The target is LptC from Aquificota, a periplasmic component of the machinery that exports lipopolysaccharide.

Target sequence: MLRSLLISLMIIFASYMLRAYVDSFEPTGGEEKIVNRLEGVTIRSYGKGGIEWTIKGRSLEVVGKDVLLKGAELISEEATIRAGEVYIDRNTGKGELLGGIELTSKDLVAKSQRAYMDLREGRFYGDGRIELREGDKKVEGYGFEIRLKPMRVIISKARVNIE

The starting design is a 91-residue minibinder with this sequence: QTVKALRDLGNGNMLIFLRKDGKNEIIEFPLGDEDTDYDKMIEAFIKELPEDLAKIAQEVYDEFKEEVDGELTQDEAKELLRKIAAALAAQ

A model of the two together, with the target as the first chain:
């Protein structure tokens, strides 16, 4: 929870630098020069035990009130989350993961096409299809909620595939 | 690896912007959090630097600690990070 809040604040503050630079240019007063994108981004947050979160992306971009991270990888002690795209509201730390999502943690792999997230709560959820794999077992379903600390997965409409 | 900027975001949070092998790296130091051990936080950062930069940063840290009595305060940690960033940027 505190780490999720720190990650949200870090992302918000990183995009604030880009947004403030863009906001310093006005089209009516002259030529606008926009620097709204960083390539090959790695963001690390240090806590009292060292690095608590690492966020990687092919690109980081400010799109209105949102931060867009393409080719995203969110790494913590508990889990690694990959997504094609991540949109994060700079003010709330709430967002959406798109373009295929994979969560890996110890023996657990979860896959879906999209999810909503709340970084402050360490919560990922959606109303679509999810596939969960633990060892040789597969669980498929619709509607899900994943929390990271403690790790907890709830699938609303589940179907178990017996191997 | 080149330090490009340091930002004090308020509320004690500081960012260091780095360029490493054509990539952008952002390091966050949440200095305003409760129960923060600033010495351990900065030491962990230094240990992850390349050896030549870690040596420079360690020398700045050691020199700063000679003038500080006890554990770092938040204001001292901010000043130390500014000095480390400046030393690394001069490379």
């Amino acid at each position: 929870m505190l780490r999720s809040l720190l990650i949200s604040l870090m992302i918000i503050f990183a995009s604030y630098m880009l947004r403030a630079y863009v906001d310093s240019f006005e089209p009516t007063g002259g030529e606008e020069k926009i620097v709204n994108r960083l390539e090959g981004v790695t963001i690390r947050s240090y806590g009292k035990g060292g690095i608590e979160w690492t966020i990687k992306g092919r690109s980081l971009e400010v799109v209105g009130k949102d931060v867009l991270l393409k080719g995203a990888e969110l790494i913590s002690e508990e889990a690694t989350i990959r997504a094609g795209e991540v949109y994060i509201d700079r003010n709330t730390g709430k967002g959406e993961l798109l373009g295929g999502i994979e969560l890996t943690s110890k023996d657990l792999v979860a896959k879906s096409q999209r999810a909503y997230m709340d970084l402050r709560e360490g919560r990922f959820y959606g109303d679509g299809r999810i596939e969960l794999r633990e060892g040789d077992k597969k669980v498929e379903g619709y509607g899900f909620e994943i929390r990271l600390k403690p790790m907890r997965v709830i699938i609303s409409k589940a179907r178990v595939n017996i191997e | 690896q080149t330090v490009k900027a340091l930002r004090d975001l308020g509320n004690g949070n500081m960012l260091i912007f780095l360029r490493k092998d054509g990539k952008n790296e952002i390091i966050e130091f949440p200095l305003g959090d409760e129960d923060t051990d600033y010495d351990k936080m900065i030491e962990a950062f230094i240990k992850e630097l390349p050896e030549d930069l870690a040596k420079i940063a360690q020398e700045v840290y050691d020199e700063f600690k000679e003038e500080v009595d006890g554990e770092l305060t938040q204001d001292e940690a901010k000043e130390l990070l500014r000095k480390i960033a400046a030393a690394l940027a001069a490379q």

The site on LptC centers on the beta strand running from Val41 to Tyr46, with the residues on either side of it and nearby loops carrying Arg90, Asn91 and Arg120. All structures and binding effects here are computed, not measured. Each mutant is made from the current lead and compared with it, beginning with the starting design, and swaps always refer to binder residues.

The first mutant is Glu25His/Glu48Tyr, which removes negative charges from the binder's third strand and first helix. The starting design has no reliable placement on LptC, so its residues cannot be assigned contacts. Predicted binding is weaker. The mutant cannot be placed reliably either, which leaves the cause open.

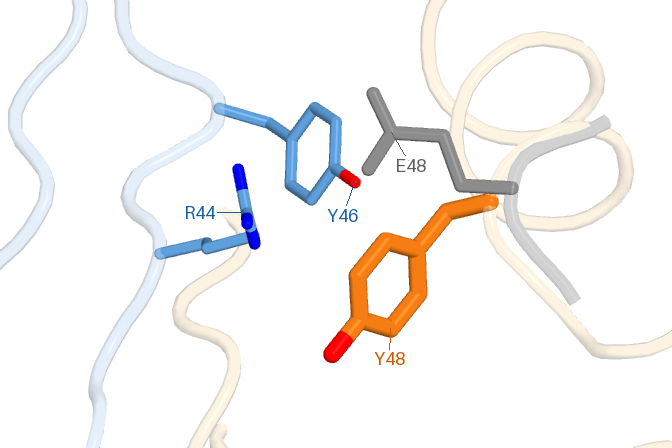
Glu48Tyr near target Arg44 and Tyr46, with the old binder laid onto the new pose, the old side chain in gray, the new one in orange and target residues in blue. Only one of the repeated predictions is pictured each time, with dashes for its possible hydrogen bonds; a bond that most other predictions lack is treated as absent in the text.

Asn24Tyr replaces a small amide on the third strand with an aromatic ring. The swap is predicted to be harmful. The binder's position remains uncertain, so no particular contact can be blamed.

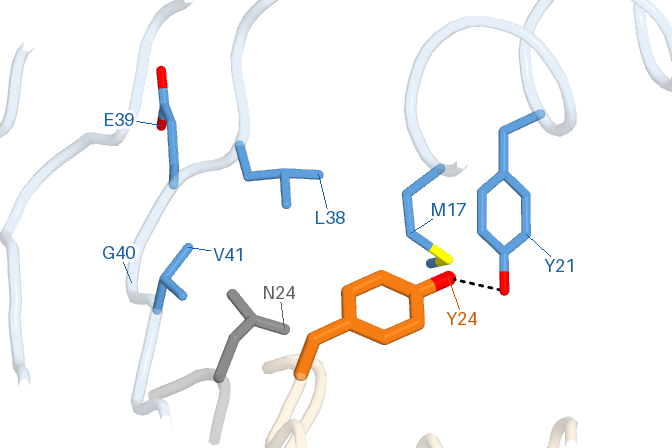
Asn24Tyr with target Met17, Tyr21 and Leu38 through Val41.

Phe29Ala/Lys40Arg strips a ring from the third strand and exchanges one positive side chain for another in the first helix. Together they are predicted to destabilize the complex. Alanine offers much less hydrophobic surface than phenylalanine, but without a dependable structure that explanation is a guess.

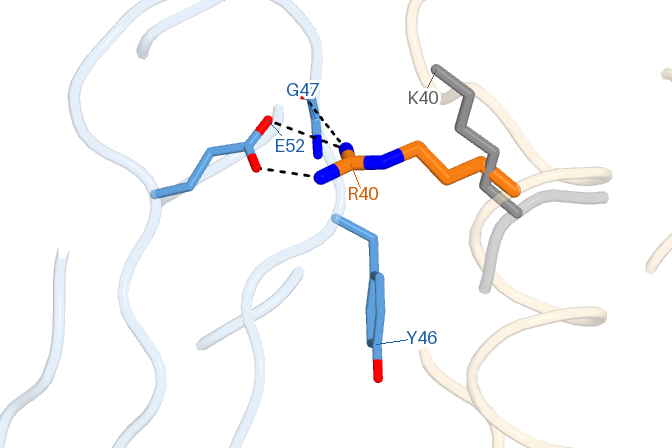
Lys40Arg near target Tyr46, Gly47 and Glu52, with the old binder laid onto the new pose.

Leu9Tyr/Asp33Leu puts an aromatic on the first strand and turns an acidic loop residue hydrophobic. Predicted binding weakens, and the model is too uncertain to say which swap matters.

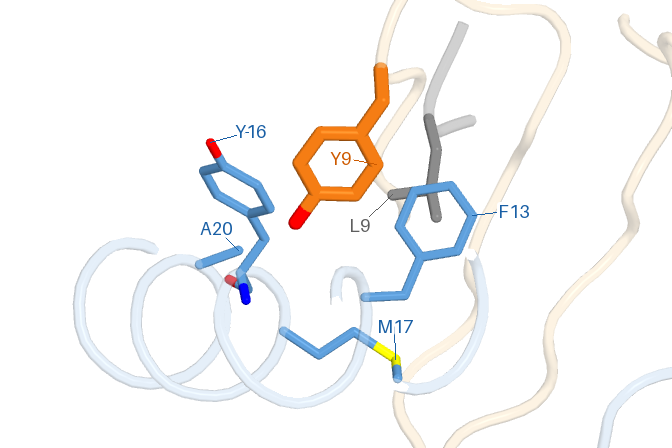
Leu9Tyr with target Phe13, Tyr16, Met17 and Ala20.

Glu25Asn/Ile26Thr places neutral, polar residues side by side on the third strand. The pair is predicted to be harmful. No trustworthy contacts are available to explain it.

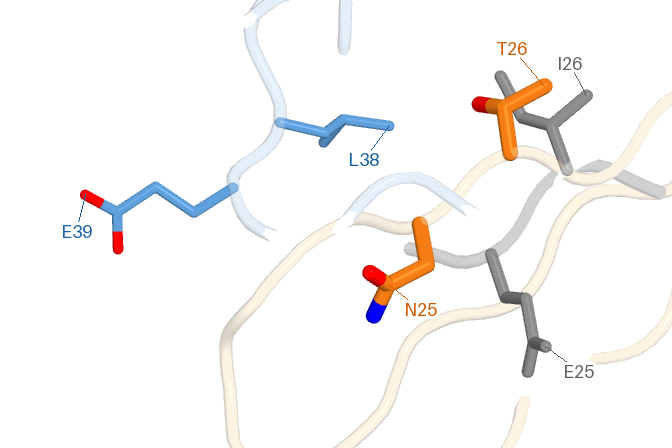
Glu25Asn/Ile26Thr near target Leu38 and Glu39, with the old binder superimposed on the new pose.

Ile26Val shortens a third-strand side chain by one carbon while keeping its beta branching. It is predicted to destabilize the complex. The binding mode is still unresolved.

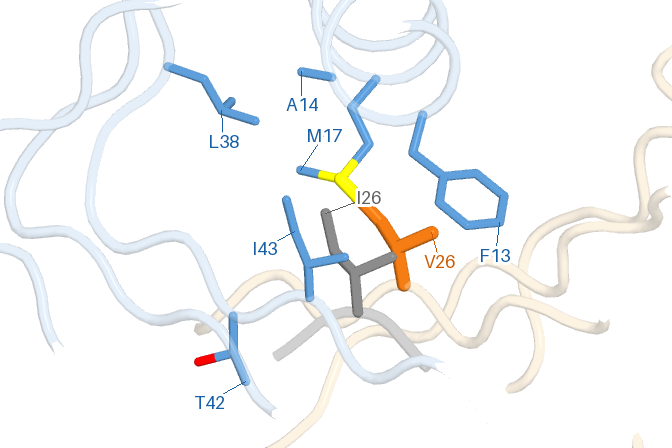
Ile26Val with target Phe13, Met17, Leu38, Thr42 and Ile43.

Asn24Gly/Glu28Phe removes one side chain from the third strand and turns another from acidic to aromatic. Predicted binding is weaker, again with no dependable structure to show why. The starting design remains the current lead.

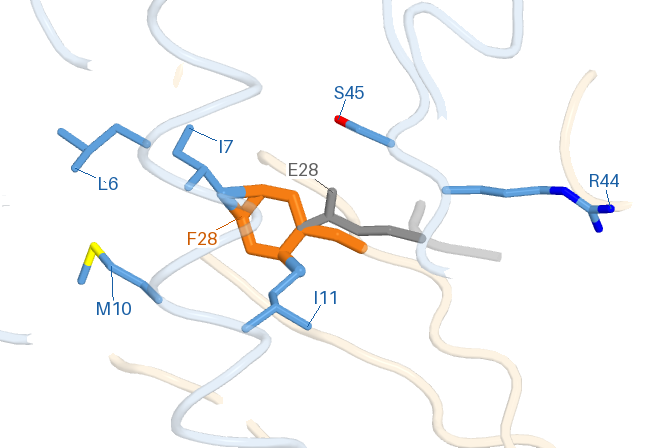
Glu28Phe with target Leu6, Ile7, Met10, Ile11, Arg44 and Ser45.

Pro30Asn exchanges a proline on the third strand for a small polar residue. Predicted binding is far stronger, and this mutant becomes the current lead. The binder now has a credible placement, in which Asn30 pairs backbone to backbone with target Tyr46 and makes further hydrogen bonds to target Ser45 and the Tyr46 backbone. Proline has no backbone NH and restricts the shape of the chain, so it probably interrupts pairing between the binder and target strands. Asparagine lifts that restriction and adds a hydrogen-bonding side chain, though this swap cannot separate those benefits.

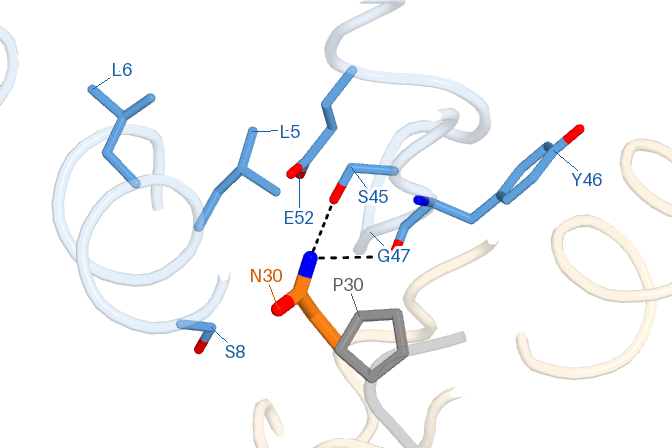
Pro30Asn with target Ser45, Tyr46, Gly47 and Glu52.

Leu15Glu/Ile27His changes two hydrophobic residues. Leu15, on the second strand, has no consistent contact with LptC, while Ile27, on the third, rests against target Tyr46. The pair is predicted to stabilize the complex, and both swaps join Pro30Asn in the current lead. His27 lies against target Arg44 and Tyr46 and hydrogen bonds to the tyrosine, so a polar ring seems to suit these neighbors. The binder also moves, bringing its Phe17 onto target Leu38 and its Arg7 near target Arg90, while giving up contacts with target Phe13, Gly40 and Ser45. Glu15 has no consistent partner at this stage, but neither swap is tested alone, so the credit cannot be divided.

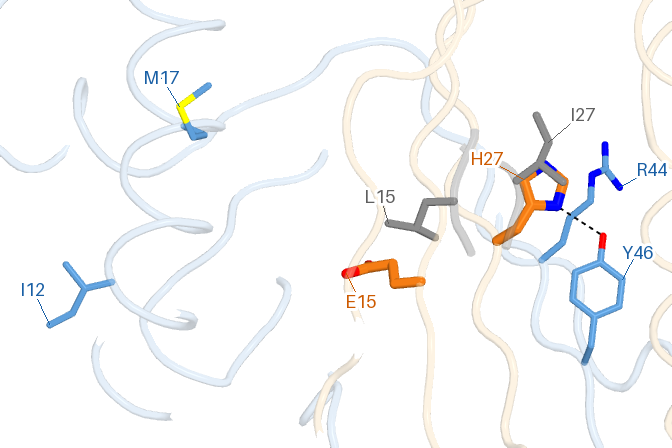
Leu15Glu/Ile27His with target Ile12, Met17, Arg44 and Tyr46.

Thr36Met lengthens a loop residue that only grazes target Gly47 and Lys48. The swap is predicted to be harmless but no real help, and it is not kept. Methionine settles against both residues, and with a shift of the binder, Asn30 recovers hydrogen bonds to target Ser45 and the Tyr46 backbone. Why these added contacts bring no clear gain is not evident.

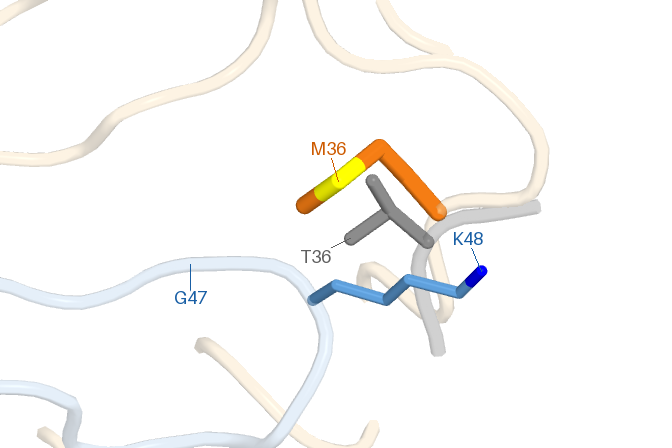
Thr36Met beside target Gly47 and Lys48.

Asn24Leu/Glu25Phe makes two adjacent third-strand positions hydrophobic. Asn24 touches target Leu38, hydrogen bonds to the backbone of target Glu39 and pairs through its own backbone with target Thr42. Glu25 just brushes target Thr42 and Arg44. Predicted binding is weaker. Leu24 keeps the backbone pairing and contacts target Tyr21 and Leu38, and Phe25 leans on Thr42, but the bond to Glu39 is gone. The binder also shifts, and its Phe17, Ala44 and Glu48 lose contact with target Leu38, Gly50 and Tyr46, respectively. The new hydrophobic surface apparently does not repay those losses.

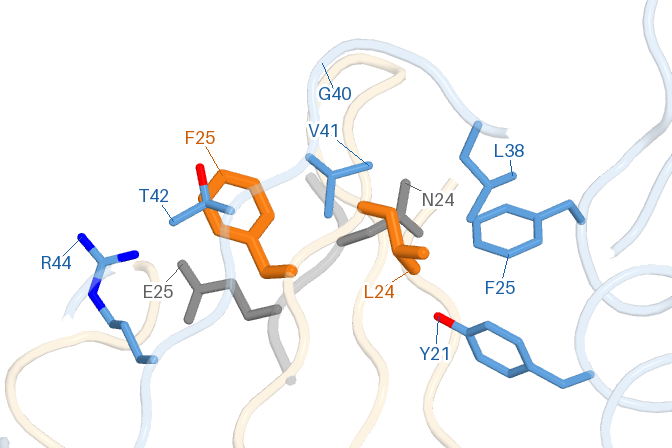
Asn24Leu/Glu25Phe with target Tyr21, Leu38, Thr42 and Arg44.

Ile26Val/Ala44Glu alters both the third strand and the first helix. Ile26 makes backbone hydrogen bonds with target Thr42 and Arg44 and sits against target Ile43, while Ala44 fits against target Tyr46 and Gly50. The combination is predicted to be harmful. Val26 keeps the same partners, but Glu44 no longer touches Gly50, and the displaced binder loses the contact between its Glu48 and target Tyr46. A larger, charged residue may sit poorly where the helix meets the target. Valine could also contribute, since it is unfavorable on its own in the starting design.

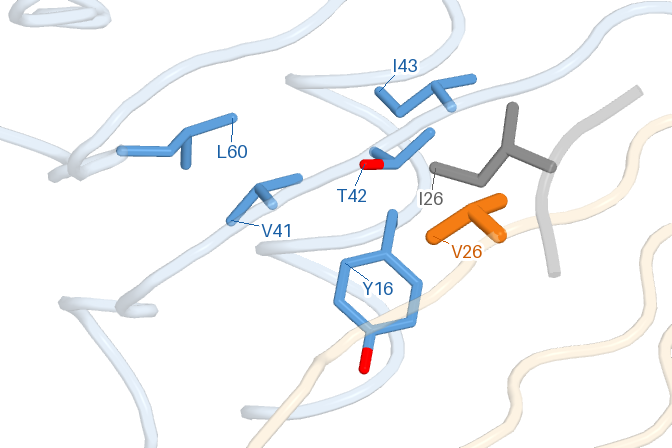
Ile26Val with target Val41, Thr42, Ile43 and Leu60.

Asn24Met/Phe45Trp replaces the amide that bonds to target Glu39 and enlarges a first-helix ring that rests on target Tyr46. This mutant is predicted to destabilize the complex severely. Met24 still touches target Leu38 but loses both the Glu39 bond and the backbone pairing with Thr42. Trp45 stays on Tyr46, yet binder His27 no longer hydrogen bonds to that tyrosine, and binder Lys20 ends up near the like charge of target Arg44. The strand pairing and the cluster around Tyr46 both seem disturbed, and either swap could be the main cause.

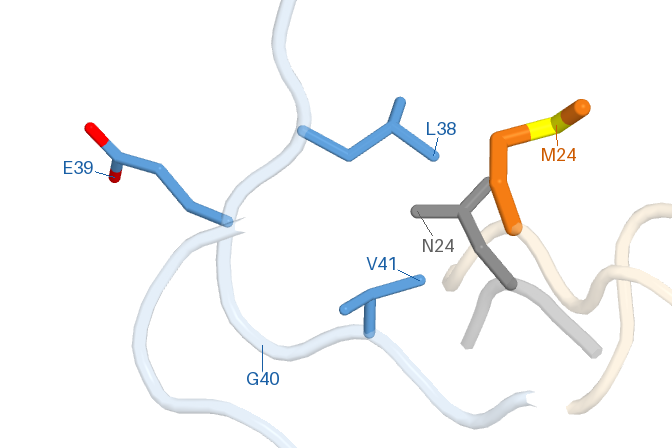
Asn24Met with target Leu38, Glu39, Gly40 and Val41.

Asn24Leu now appears alone, at the position that contacts target Leu38, Glu39 and Thr42. Predicted binding weakens. Leucine retains only the backbone pairing with Thr42, and binder Phe17 comes off Leu38 as the binder shifts. A new salt bridge from binder Glu25 to target Arg44 and extra hydrogen bonds from Asn30 do not make up the difference. The likely lesson is that position 24 needs a small polar side chain able to bond to the target backbone, which also fits the mutants carrying tyrosine, glycine or methionine there.

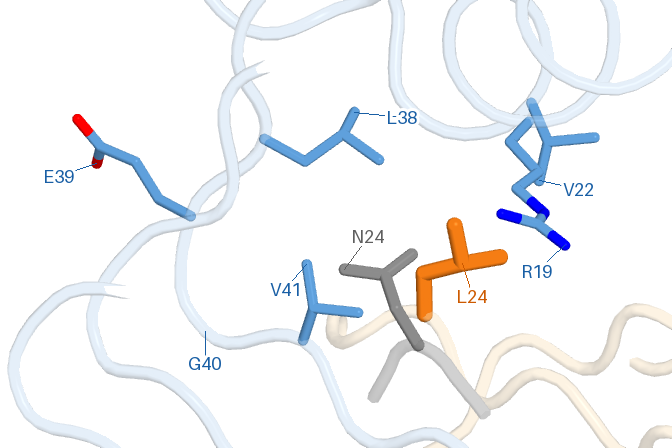
Asn24Leu with target Arg19, Val22 and Leu38 through Val41.

Glu48Arg reverses a charge in the first helix. Glu48 forms a salt bridge with target Arg44 and also lies against target Tyr46 and Ile51. Predicted binding is about the same, and the current lead keeps its glutamate. Arg48 still contacts Arg44 and Ile51, although two positive charges are now close together. The binder shifts and its Glu25 forms a salt bridge with Arg44, which may compensate for the one lost.

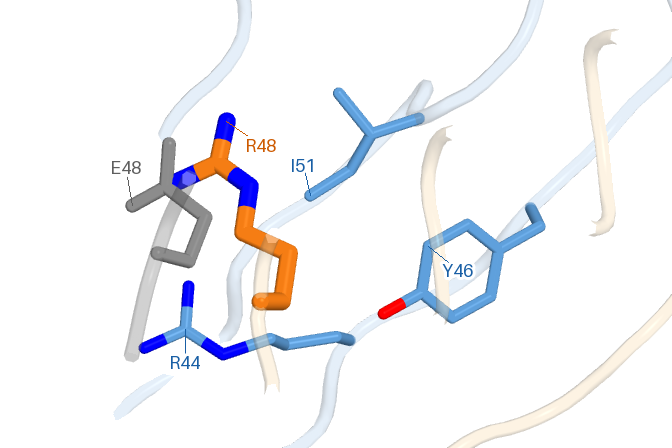
Glu48Arg with target Arg44, Tyr46 and Ile51.

Glu28Trp/Lys40Leu replaces two charged residues with hydrophobic ones. Glu28, on the third strand, touches target Ile43 and pairs through its backbone with target Arg44 and Tyr46. Lys40, in the first helix, rests on target Gly49. Predicted binding is far stronger, and both swaps enter the current lead. Trp28 preserves the backbone pairing and spreads across target Ile43, Ser45, Val67, Ile88 and Arg90, while Leu40 sits on target Gly50. Binder Leu9 and Asn13 also engage target Asn91, and Asn13 hydrogen bonds to target Arg120. Covering a largely hydrophobic patch with the broad indole ring is a plausible explanation, although the leucine's share is unknown. The earlier mutant with Phe28 says little against this, since it also carries Gly24 and Pro30.

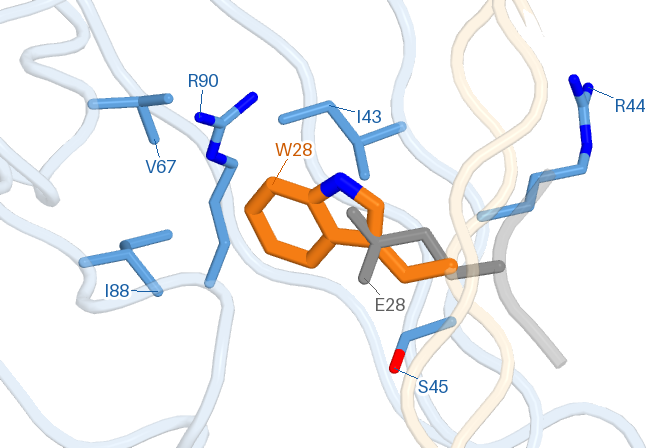
Glu28Trp with target Ile43, Arg44, Ser45, Val67, Ile88 and Arg90.

Arg7His/Arg82Trp removes two arginines. Arg7, on the first strand, lies against target Ile34 and near the like charge of target Arg90, while Arg82, in the third helix, makes no lasting contact with LptC. The pair is predicted to be harmful. His7 loses Ile34 and only skims Arg90, and Trp82 finds no partner. The binder moves, gaining hydrogen bonds through Asn13 and Asn30 but losing the one from its Leu9 backbone to target Asn91. The lost contacts may outweigh any relief of charge repulsion, though an effect of Trp82 on the binder's own fold cannot be excluded.

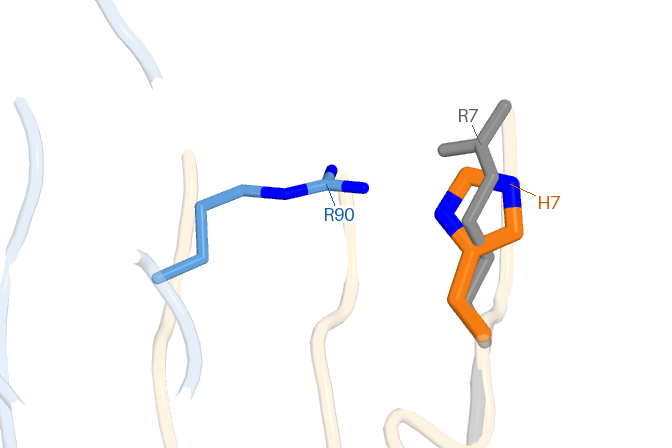
Arg7His near target Arg90, with the old binder laid onto the new pose.

The best design overall is Leu15Glu/Ile27His/Glu28Trp/Pro30Asn/Lys40Leu. Its interface is modelled with confidence, and its predicted binding is far stronger than that of the starting design.

Final sequence: QTVKALRDLGNGNMEIFLRKDGKNEIHWFNLGDEDTDYDLMIEAFIKELPEDLAKIAQEVYDEFKEEVDGELTQDEAKELLRKIAAALAAQ

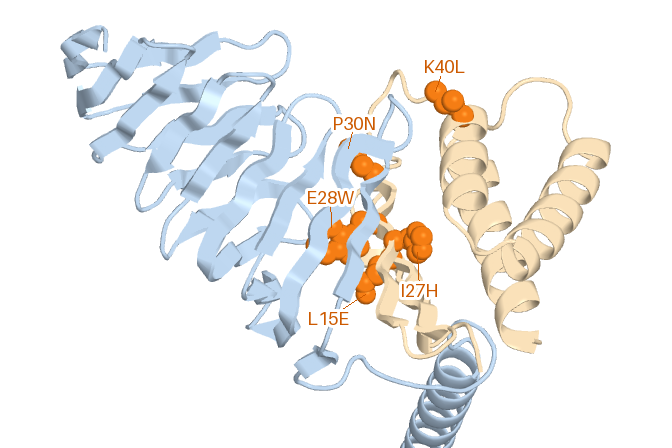
The whole final complex, with the target in pale blue, the binder in pale orange and the side chains that differ from the start as orange spheres.

The predictions favor a binder whose third strand pairs with the LptC strand, with positions 24, 26, 28 and 30 making backbone hydrogen bonds to target Thr42, Arg44 and Tyr46. Along that strand they favor asparagine at 24 to reach the backbone of target Glu39, isoleucine at 26 over target Val41 and Ile43, tryptophan at 28 over target Ile43, Val67 and Ile88, and asparagine at 30. Target Tyr46 is the other focus, surrounded by the binder's polar His27 and hydrophobic Phe29, Met41, Ala44 and Phe45, with Leu40 alongside on target Gly50. Acidic residues complement the target's arginines in the final model, with binder Glu25 and Glu48 at Arg44 and binder Glu15 at Arg90, although position 48 tolerates a charge reversal and loop position 36 tolerates extra bulk.

The predictions argue against proline at 30 and against hydrophobic replacements at 24. With less certainty, because the evidence comes from paired swaps or unreliable placements, they also disfavor shrinking Ile26 or Phe29, enlarging Ala44 or Phe45, and exchanging Arg7 for histidine.